# Nanobody design against a DUF6908 domain-containing protein

This site asks a binder to cover exposed hydrophobic side chains while accommodating the charged and polar groups among them. The target, a DUF6908 domain-containing protein from Chloroflexota, presents a helical face where leucine and aromatic rings lie alongside arginines and a glutamate. Neighbouring strands and loops add more aromatic surface. All structures and outcomes described here are predictions from modelling, and none has been checked by experiment.

Target sequence: MTKLFQETIEHLLKSCHLLDAFQAREDFHVRFDMPPYQPLVIERHGELISVAHYFEQNGDLIADPDVELHYPSWTPTAITQAYFGYRSKFIERDGKILVDTRFHREVSSFLALWARNIKAQGWAEKGQVRDDGRG

Starting nanobody sequence: QVQLQESGGGLVQPGGSLRLSCAASGFEDDVYNSSWVRQAPGEGREWVSSIDYDGEFKYYADSVKGRFTIARDNVKNTLYLLMDSLKSDDTAVYYCARFYFGFFNLGSWGQGTQVTVSS

Folding the sequences together gives this model.
Amino acid sequence: MTKLFQETIEHLLKSCHLLDAFQAREDFHVRFDMPPYQPLVIERHGELISVAHYFEQNGDLIADPDVELHYPSWTPTAITQAYFGYRSKFIERDGKILVDTRFHREVSSFLALWARNIKAQGWAEKGQVRDDGRG
Amino acid sequence: QVQLQESGGGLVQPGGSLRLSCAASGFEDDVYNSSWVRQAPGEGREWVSSIDYDGEFKYYADSVKGRFTIARDNVKNTLYLLMDSLKSDDTAVYYCARFYFGFFNLGSWGQGTQVTVSS
């Protein structure tokens, strides 16, 4: 399930010669612009991957979606969506940290849809890298 | 510009079946995906099923897999949820949602249709 998403994001990064930089263990950030779509942002912070579309509403920056994944496994650990808000794979109950057993399948299904959309929309072919976030 | 309206809900006995419909009107020229979500009283919204923009890939929550079927009719611009073997836990307001990756999706759902499963 997440293999298609991983391959899609890595292909996008390779298309702009940023895959090697992304795979370094340092902080990484890239923004892709492709109007009329909102920016696609890919980040890495150590073992955390973030992939998101951002939009601005009344001066606030809102992600829809924003998925967090573990690097190098590409296992989803959290997601933010306009419909559902924030979800984490981990649940706190009575002072214990538990794993939401439905999280992985549900988020992996969503990521498969997103990967197909990224490919169909043509981000690897038409997306433009922007350093300062200006469109 | 796209307006969504759910229908087909009602009162049904456990083990029964319903077909929900979601009619869409307006212009469609982008890649979009559709979902059914539900909300029981006092609960958060729960994802039920999704279908991709061309109808080739369908996904279901574990709680409904094997009992529910999502489908789209591109001629009628209508989304369906076929619900079989209904259980009391399926009681909820069902919403259809259209979502586009790379666009703002707040407010992209209909008014909901009530499904009540009780004996």
């Amino acid at each position: 399930m997440t293999k298609l998403f991983q391959e899609t994001i890595e292909h996008l990064l390779k298309s702009c010669h940023l895959l090697d930089a992304f795979q370094a263990r340092e902080d990484f950030h890239v923004r892709f612009d492709m109007p009329p779509y909102q920016p696609l942002v890919i980040e890495r912070h150590g073992e955390l991957i973030s992939v998101a579309h951002y939009f601005e509403q009344n001066g606030d920056l809102i992600a829809d979606p924003d998925v967090e994944l573990h690097y190098p496994s590409w296992t989803p650990t959290a997601i933010t969506q306009a419909y559902f808000g924030y979800r984490s794979k981990f649940i706190e109950r009575d002072g214990k940290i538990l794993v939401d057993t439905r999280f992985h399948r549900e988020v992996s299904s969503f990521l498969a849809l997103w990967a197909r959309n990224i490919k169909a929309q043509g981000w690897a072919e038409k997306g433009q890298v922007r350093d300062d976030g200006r469109g | 510009q796209v307006q969504l309206q759910e229908s087909g809900g009602g009162l049904v006995q456990p083990g029964g079946s319903l077909r929900l419909s979601c009619a869409a009107s307006g212009f469609e020229d982008d890649v979009y995906n559709s979902s059914w979500v539900r909300q029981a009283p006092g609960e958060g919204r729960e994802w039920v099923s999704s279908i991709d923009y061309d109808g080739e890939f369908k996904y279901y929550a574990d709680s409904v897999k094997g009992r529910f079927t999502i489908a789209r009719d591109n001629v009628k611009n209508t989304l369906y949820l076929l619900m079989d073997s209904l259980k009391s836990d399926d009681t909820a307001v069902y919403y259809c949602a259209r979502f586009y990756f790379g666009f703002f999706n707040l407010g992209s759902w209909g008014q909901g249709t009530q499904v009540t499963v009780s004996s």

Residues are numbered sequentially along each chain, without an antibody numbering scheme. Every mutation is in the binder, and each round is compared with the baseline, the best design up to that point.

## Round 1: Glu28→Thr/Tyr53→Trp/Phe103→Met

In the starting binder, Glu28 in CDR1 has no stable contact with the target. Tyr53 in CDR2 lies against target Arg116, Asn117 and Ala120, and Phe103 in CDR3 rests on target Pro36 and Tyr37.

The triple mutant is a better predicted binder and becomes the baseline. Trp53 covers the same three residues, while Met103 keeps only target Tyr37. Binder Phe57 gains contact with target Ser109 and Leu113, and binder Arg45 with target Tyr83. The larger indole may cover the helix more fully, but no single mutation can be credited.

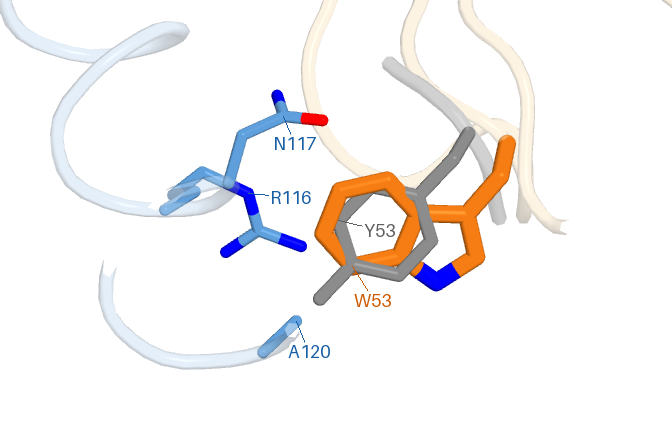
Tyr53→Trp beside target Arg116, Asn117 and Ala120, with the old side chain in gray, the new one in orange and target residues in blue. Here and below, any dashes link polar atoms that lie close in one sampled model; the text follows the consensus of the predictions, so the two can differ.

## Round 2: Val31→Asn/Phe57→Tyr/Phe104→Pro

Binder Val31 in CDR1 has no consistent partner. Phe57 in CDR2 spans target Ser109, Ala112, Leu113 and Arg116, and Phe104 in CDR3 meets target Phe55 and Gln57.

Together these mutations are expected to reduce affinity sharply, so the baseline stands. The variant cannot be placed reliably on the target, which leaves no contacts from which to identify the cause.

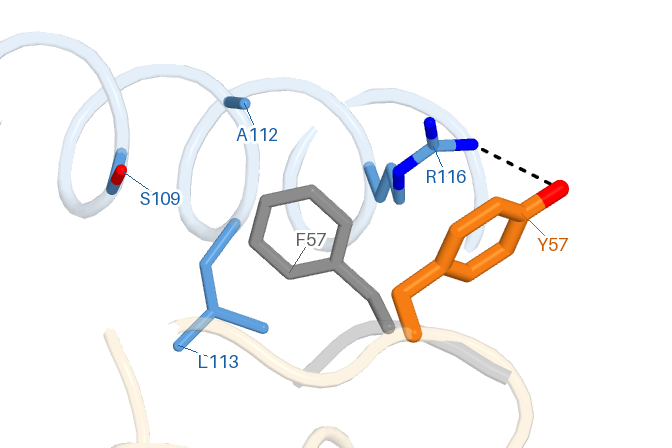
Phe57→Tyr with target Ser109, Ala112, Leu113 and Arg116.

## Round 3: Met103→Tyr

Binder Met103, which lies against target Tyr37, is replaced by an aromatic residue.

The modelled interaction gets weaker, and methionine stays. Tyr103 touches both Pro36 and Tyr37 of the target, but the salt bridge from binder Asp54 to target Arg116 disappears, as does the hydrogen bond from binder Arg45 to the backbone of target Tyr83. A rigid ring here may shift the binder at the expense of contacts elsewhere.

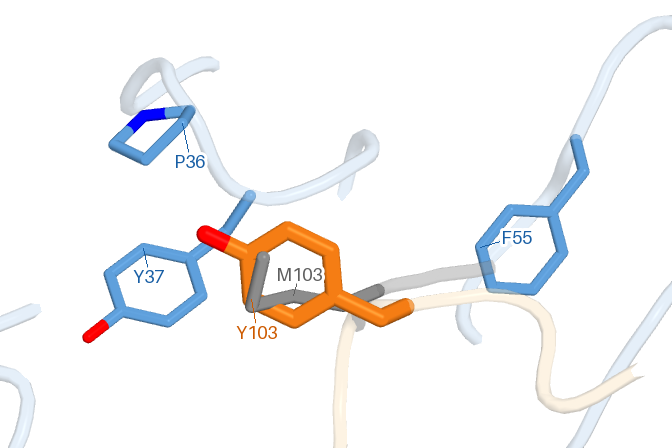
Met103→Tyr with target Pro36, Tyr37 and Phe55.

## Round 4: Gly102→Asn

Binder Gly102 in CDR3 forms a backbone-to-backbone hydrogen bond with target Gln38. Asparagine adds a polar side chain at this point.

The mutation is predicted to diminish binding greatly and is dropped. No dependable binding arrangement emerges. The close backbone approach probably leaves little room for a side chain, or the loop may need a conformation that glycine adopts most easily.

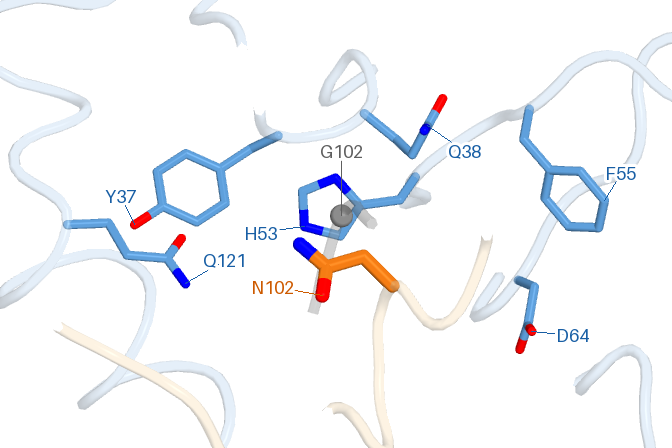
Gly102→Asn among target Tyr37, Gln38, His53, Phe55, Asp64 and Gln121.

## Round 5: Met103→Lys

Binder Met103, still resting on target Tyr37, is exchanged for another long, flexible side chain, this time positively charged.

Lysine is expected to enhance affinity and enters the baseline. It keeps the contact with target Tyr37. Binder Asn105 gains a hydrogen bond to target Asp64, while binder Arg45 stops packing against target Tyr83. Lysine's methylenes can lie along an aromatic ring with the amine solvated or near the ring face, which may explain the preference.

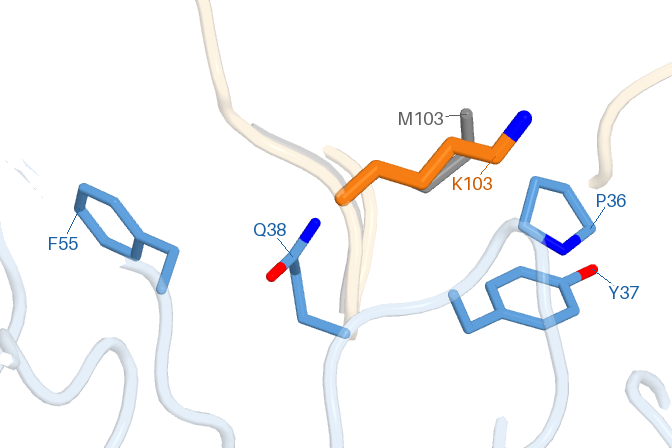
Met103→Lys with target Pro36, Tyr37, Gln38 and Phe55.

## Round 6: Trp53→Tyr/Lys103→Phe/Phe104→Pro

Two binder positions return to their starting residues, and proline enters CDR3. In the baseline, Trp53 covers target Arg116, Asn117 and Ala120, Lys103 touches target Tyr37, and Phe104 touches target Phe55.

This is a much poorer predicted binder and is set aside. Phe103 reaches target Pro36 and Tyr37, and Pro104 retains target Phe55, but Tyr53 has no lasting hold on the helix. That loss may contribute, although tyrosine makes those contacts in the starting design, so the combination may matter more than any one mutation.

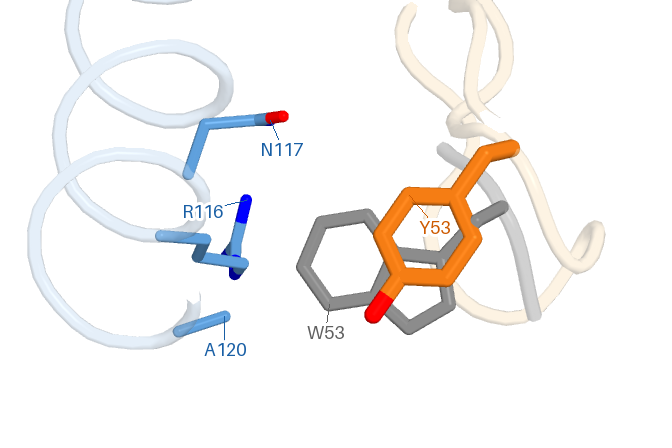
Trp53→Tyr with target Arg116, Asn117 and Ala120.

## Round 7: Gly107→Thr

Binder Gly107, late in CDR3, only grazes target Tyr83. Threonine supplies a small, branched side chain.

The mutation is predicted to boost binding and is kept. Thr107 settles against target Tyr83, while binder Asn105 gives up its contacts with that residue and with target Asp64. Binder Lys103 gains target Pro36, and binder Phe104 gains target Asp64 and a backbone hydrogen bond to target Gln38. The benefit may come from this wider loop adjustment as much as from the direct contact.

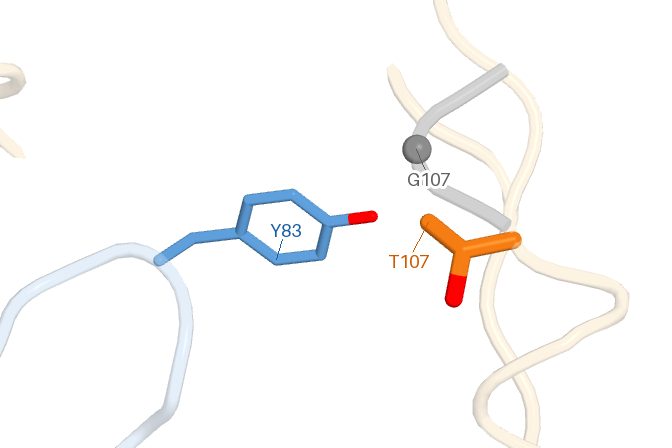
Gly107→Thr near target Tyr83, with the old binder superimposed on the new pose.

## Round 8: Tyr100→Gln

Binder Tyr100 sits in CDR3 without any persistent target contact. Glutamine replaces its ring with a flexible amide.

The variant is a poorer predicted binder, so tyrosine remains. Gln100 also finds no partner. Binder Asp54 loses its salt bridge and binder Phe57 loses target Ser109 and Ala112, although binder Tyr59 picks up the latter. The tyrosine may support the binder's own shape and so influence contacts indirectly.

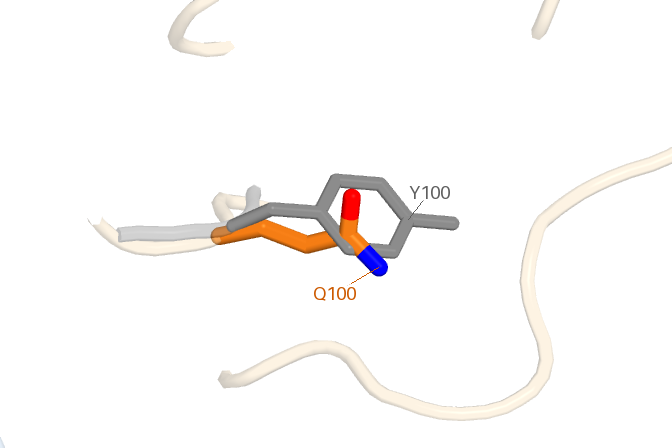
Tyr100→Gln, with no target residue near enough to be shown.

## Round 9: Asp54→Arg

Binder Asp54 in CDR2 forms a salt bridge with target Arg116. Arginine reverses its charge.

The modelled interaction gets much weaker, and the baseline is unchanged. Arg54 has no stable contact, and binder Asp52 also loses its bridge to target Arg116. In the framework, Val37 and Trp47 leave target Phe84, while Glu46 pairs with target Arg102. Repulsion between the new arginine and target Arg116 plausibly pushes the binder into a less favorable position.

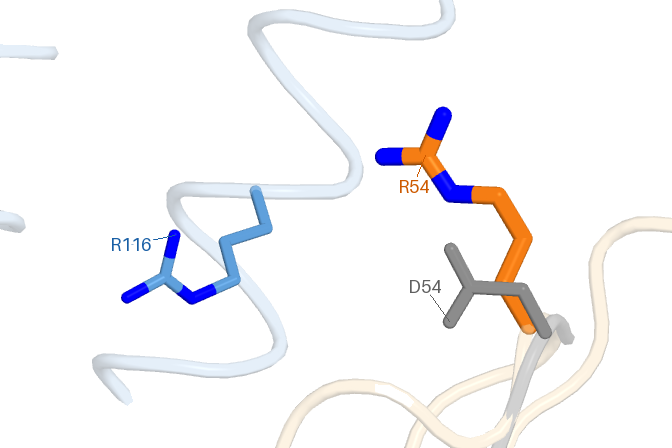
Asp54→Arg with target Arg116.

## Round 10: Phe104→Pro

Binder Phe104 now touches target Phe55, Asp64, Ala82 and Tyr83 and makes a backbone hydrogen bond to target Gln38. Here proline is introduced alone.

The result is a better predicted binder, which becomes the baseline. Pro104 contacts only target Phe55, so added contact cannot explain the gain. Proline may instead restrict CDR3 to a suitable shape. Its presence in rounds 2 and 6 suggests that those losses arise from the accompanying mutations, or that proline depends on its surroundings, such as binder Thr107.

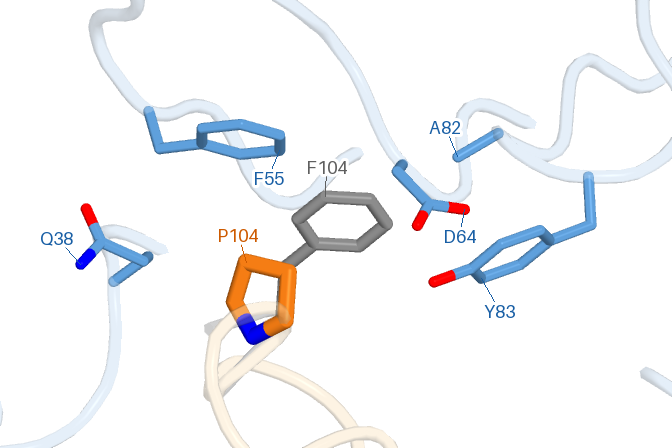
Phe104→Pro among target Gln38, Phe55, Asp64, Ala82 and Tyr83.

## Round 11: Lys103→Asn

Binder Lys103 lies across target Pro36 and Tyr37. Asparagine is shorter and uncharged.

This exchange is expected to reduce affinity, and lysine is retained. Asn103 holds target Tyr37 but no longer reaches Pro36, while binder Arg45 gains target Phe84. The short amide probably offers too little hydrocarbon to cover this loop, and the lost charge may also matter.

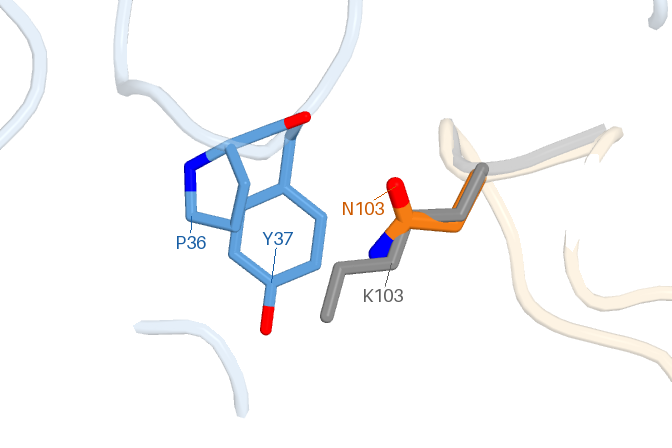
Lys103→Asn with target Pro36 and Tyr37.

## Round 12: Asn33→Tyr/Lys103→Trp/Thr107→Trp

Three binder positions become aromatic. Asn33 in CDR1 touches target Leu113 and hydrogen-bonds to target Asn117, and Lys103 covers target Pro36 and Tyr37. Thr107 has no regular target contact in this baseline.

The set is predicted to diminish binding substantially and is not adopted. Tyr33 meets target Phe110 and Leu113, Trp103 meets target Pro36 and Tyr37, and Trp107 meets target Tyr83 and Phe84. However, the hydrogen bond from position 33 is gone, and binder Phe57 leaves target Ser109, Ala112 and Leu113. The combined bulk may lift CDR2 away from the helix.

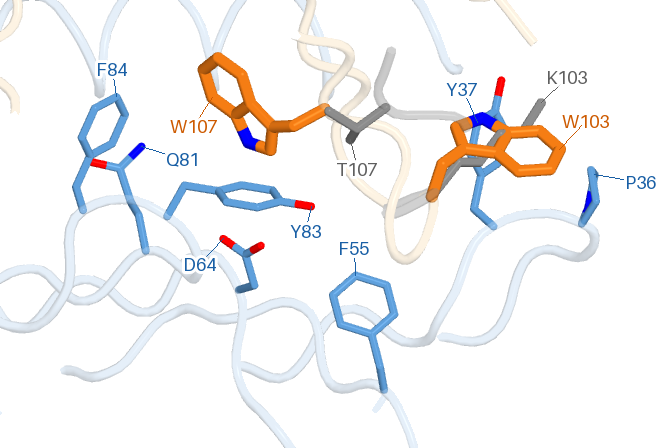
Lys103→Trp/Thr107→Trp with target residues including Pro36, Tyr37, Tyr83 and Phe84.

## Round 13: Asp30→Asn

Binder Asp30 in CDR1 rests against target Tyr37 and hydrogen-bonds to it. Asparagine has nearly the same shape without the charge.

The modelled interaction weakens, so aspartate stays. Asn30 makes no sustained contact with the target. A carboxylate is probably the better acceptor for the tyrosine hydroxyl.

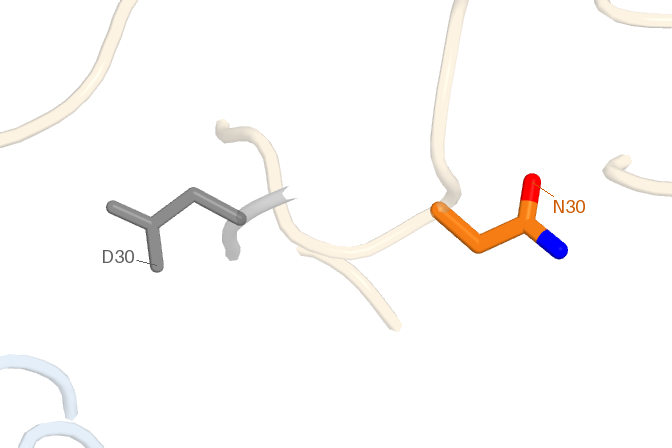
Asp30→Asn, with the old binder superimposed on the new pose and no target residue close enough to be shown.

## Round 14: Gly102→Gln

Binder Gly102, still paired with the backbone of target Gln38, receives an amide side chain longer than the one in round 4.

A large reduction in affinity is expected, and glycine is kept. Again the complex has no trustworthy geometry. Extra reach does not help, which supports the inference that this position needs glycine's small size or backbone freedom.

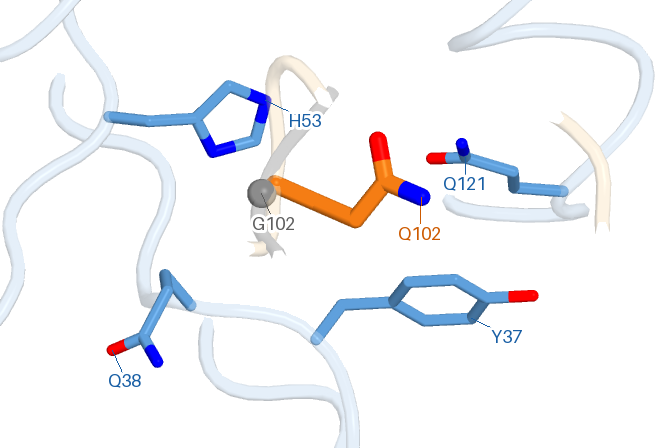
Gly102→Gln with target Tyr37, Gln38, His53 and Gln121.

## Round 15: Asp54→Arg

The charge reversal is repeated on the baseline containing Pro104, where binder Asp54 still pairs with target Arg116.

The variant is a poorer predicted binder and is discarded, though the drop is smaller than in round 9. Arg54 again lacks a partner, binder Trp47 loses target Phe84, and binder Asp30 loses target Tyr37. The bridge from binder Glu46 to target Arg102 reappears, suggesting a similar displacement by charge repulsion.

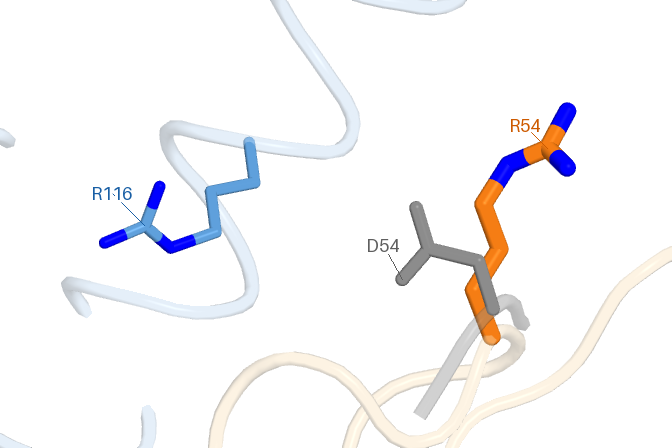
Asp54→Arg beside target Arg116.

## Round 16: Val31→Gly/Phe57→Tyr/Phe99→Trp

Binder Val31 only brushes target Asn117, Ala120 and Gln121. Phe57 spans target Ser109, Ala112, Leu113 and Arg116, and Phe99 in CDR3 presses on target Leu113.

The modelled interaction becomes far weaker, leaving the baseline in place. Gly31 skims target Asn117 and Trp99 keeps target Leu113, but Tyr57 retains only target Arg116. Binder Asp30 also loses target Tyr37. The added hydroxyl at 57 may suit this largely nonpolar patch poorly, consistent with round 2, but neither round isolates it.

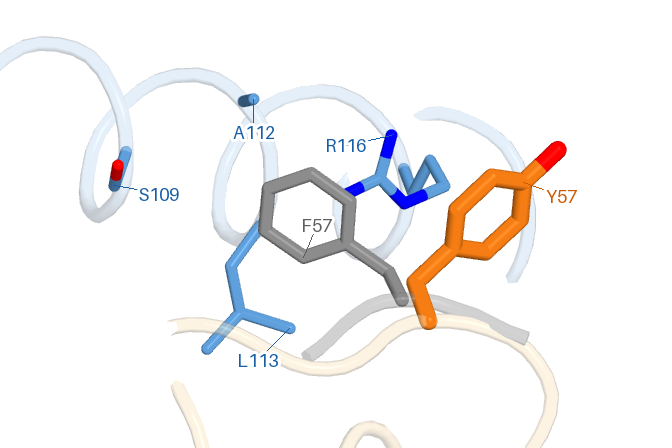
Phe57→Tyr beside target Ser109, Ala112, Leu113 and Arg116.

## Round 17: Val31→Leu/Asp52→Ser/Gly102→Leu

Binder Val31 lies at the fringe of target Asn117, Ala120 and Gln121. Asp52 in CDR2 forms a salt bridge with target Arg116, and Gly102 bonds to the backbone of target Gln38.

These mutations are predicted to diminish binding severely and are not carried forward. No reliable complex is obtained. Given rounds 4 and 14, replacing glycine could be sufficient, although removing the acid may add to the loss.

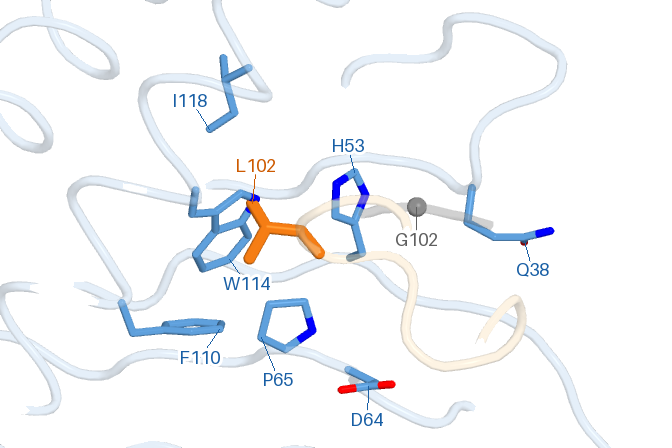
Gly102→Leu among target residues including Gln38, His53, Pro65 and Trp114, with the variant superimposed on the earlier design's pose.

## The resulting design

The best design is the baseline from round 10, a far better predicted binder than the start, with a confidently modelled interface. It carries Glu28→Thr/Tyr53→Trp/Phe103→Lys/Phe104→Pro/Gly107→Thr.

Final sequence: QVQLQESGGGLVQPGGSLRLSCAASGFTDDVYNSSWVRQAPGEGREWVSSIDWDGEFKYYADSVKGRFTIARDNVKNTLYLLMDSLKSDDTAVYYCARFYFGKPNLTSWGQGTQVTVSS

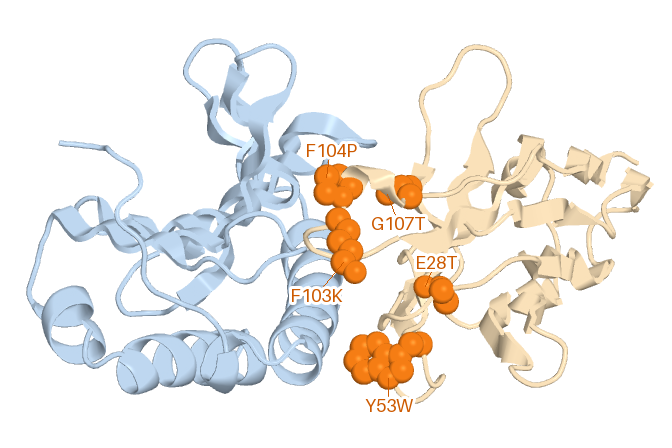
The whole final complex, with the target in pale blue, the binder in pale orange and side chains that differ from the start as orange spheres.

## What this target wants from a binder

Along the target helix, the predictions favor aromatic cover with acidic partners for Arg116. Binder Asp52 and Asp54 supply the charge, Trp53 and Phe57 lie against the same arginine, and Tyr59, Phe99 and Phe101 gather around target Leu113. Binder Phe101 also reaches target Pro65, Phe110 and Trp114, and framework Val37, Arg45, Trp47 and Trp109 cover target Tyr83 and Phe84. Of these positions, only 54 is tested alone.

At the target loop from Pro36 to Gln38, the predictions favor aspartate at binder position 30, glycine at 102 and a long, flexible side chain at 103, with lysine the best of those tried. They also favor binder Tyr100, Pro104 and Thr107, possibly for shaping CDR3, since these make little direct contact in the final complex.

The models argue against a side chain at binder position 102, a positive charge at 54, and tyrosine or asparagine at 103. Less certainly, they disfavor tyrosine at 57 and several bulky additions at once. A new local contact is best weighed against what it displaces, because several poorer predicted binders gain one while losing part of CDR2's hold on the helix.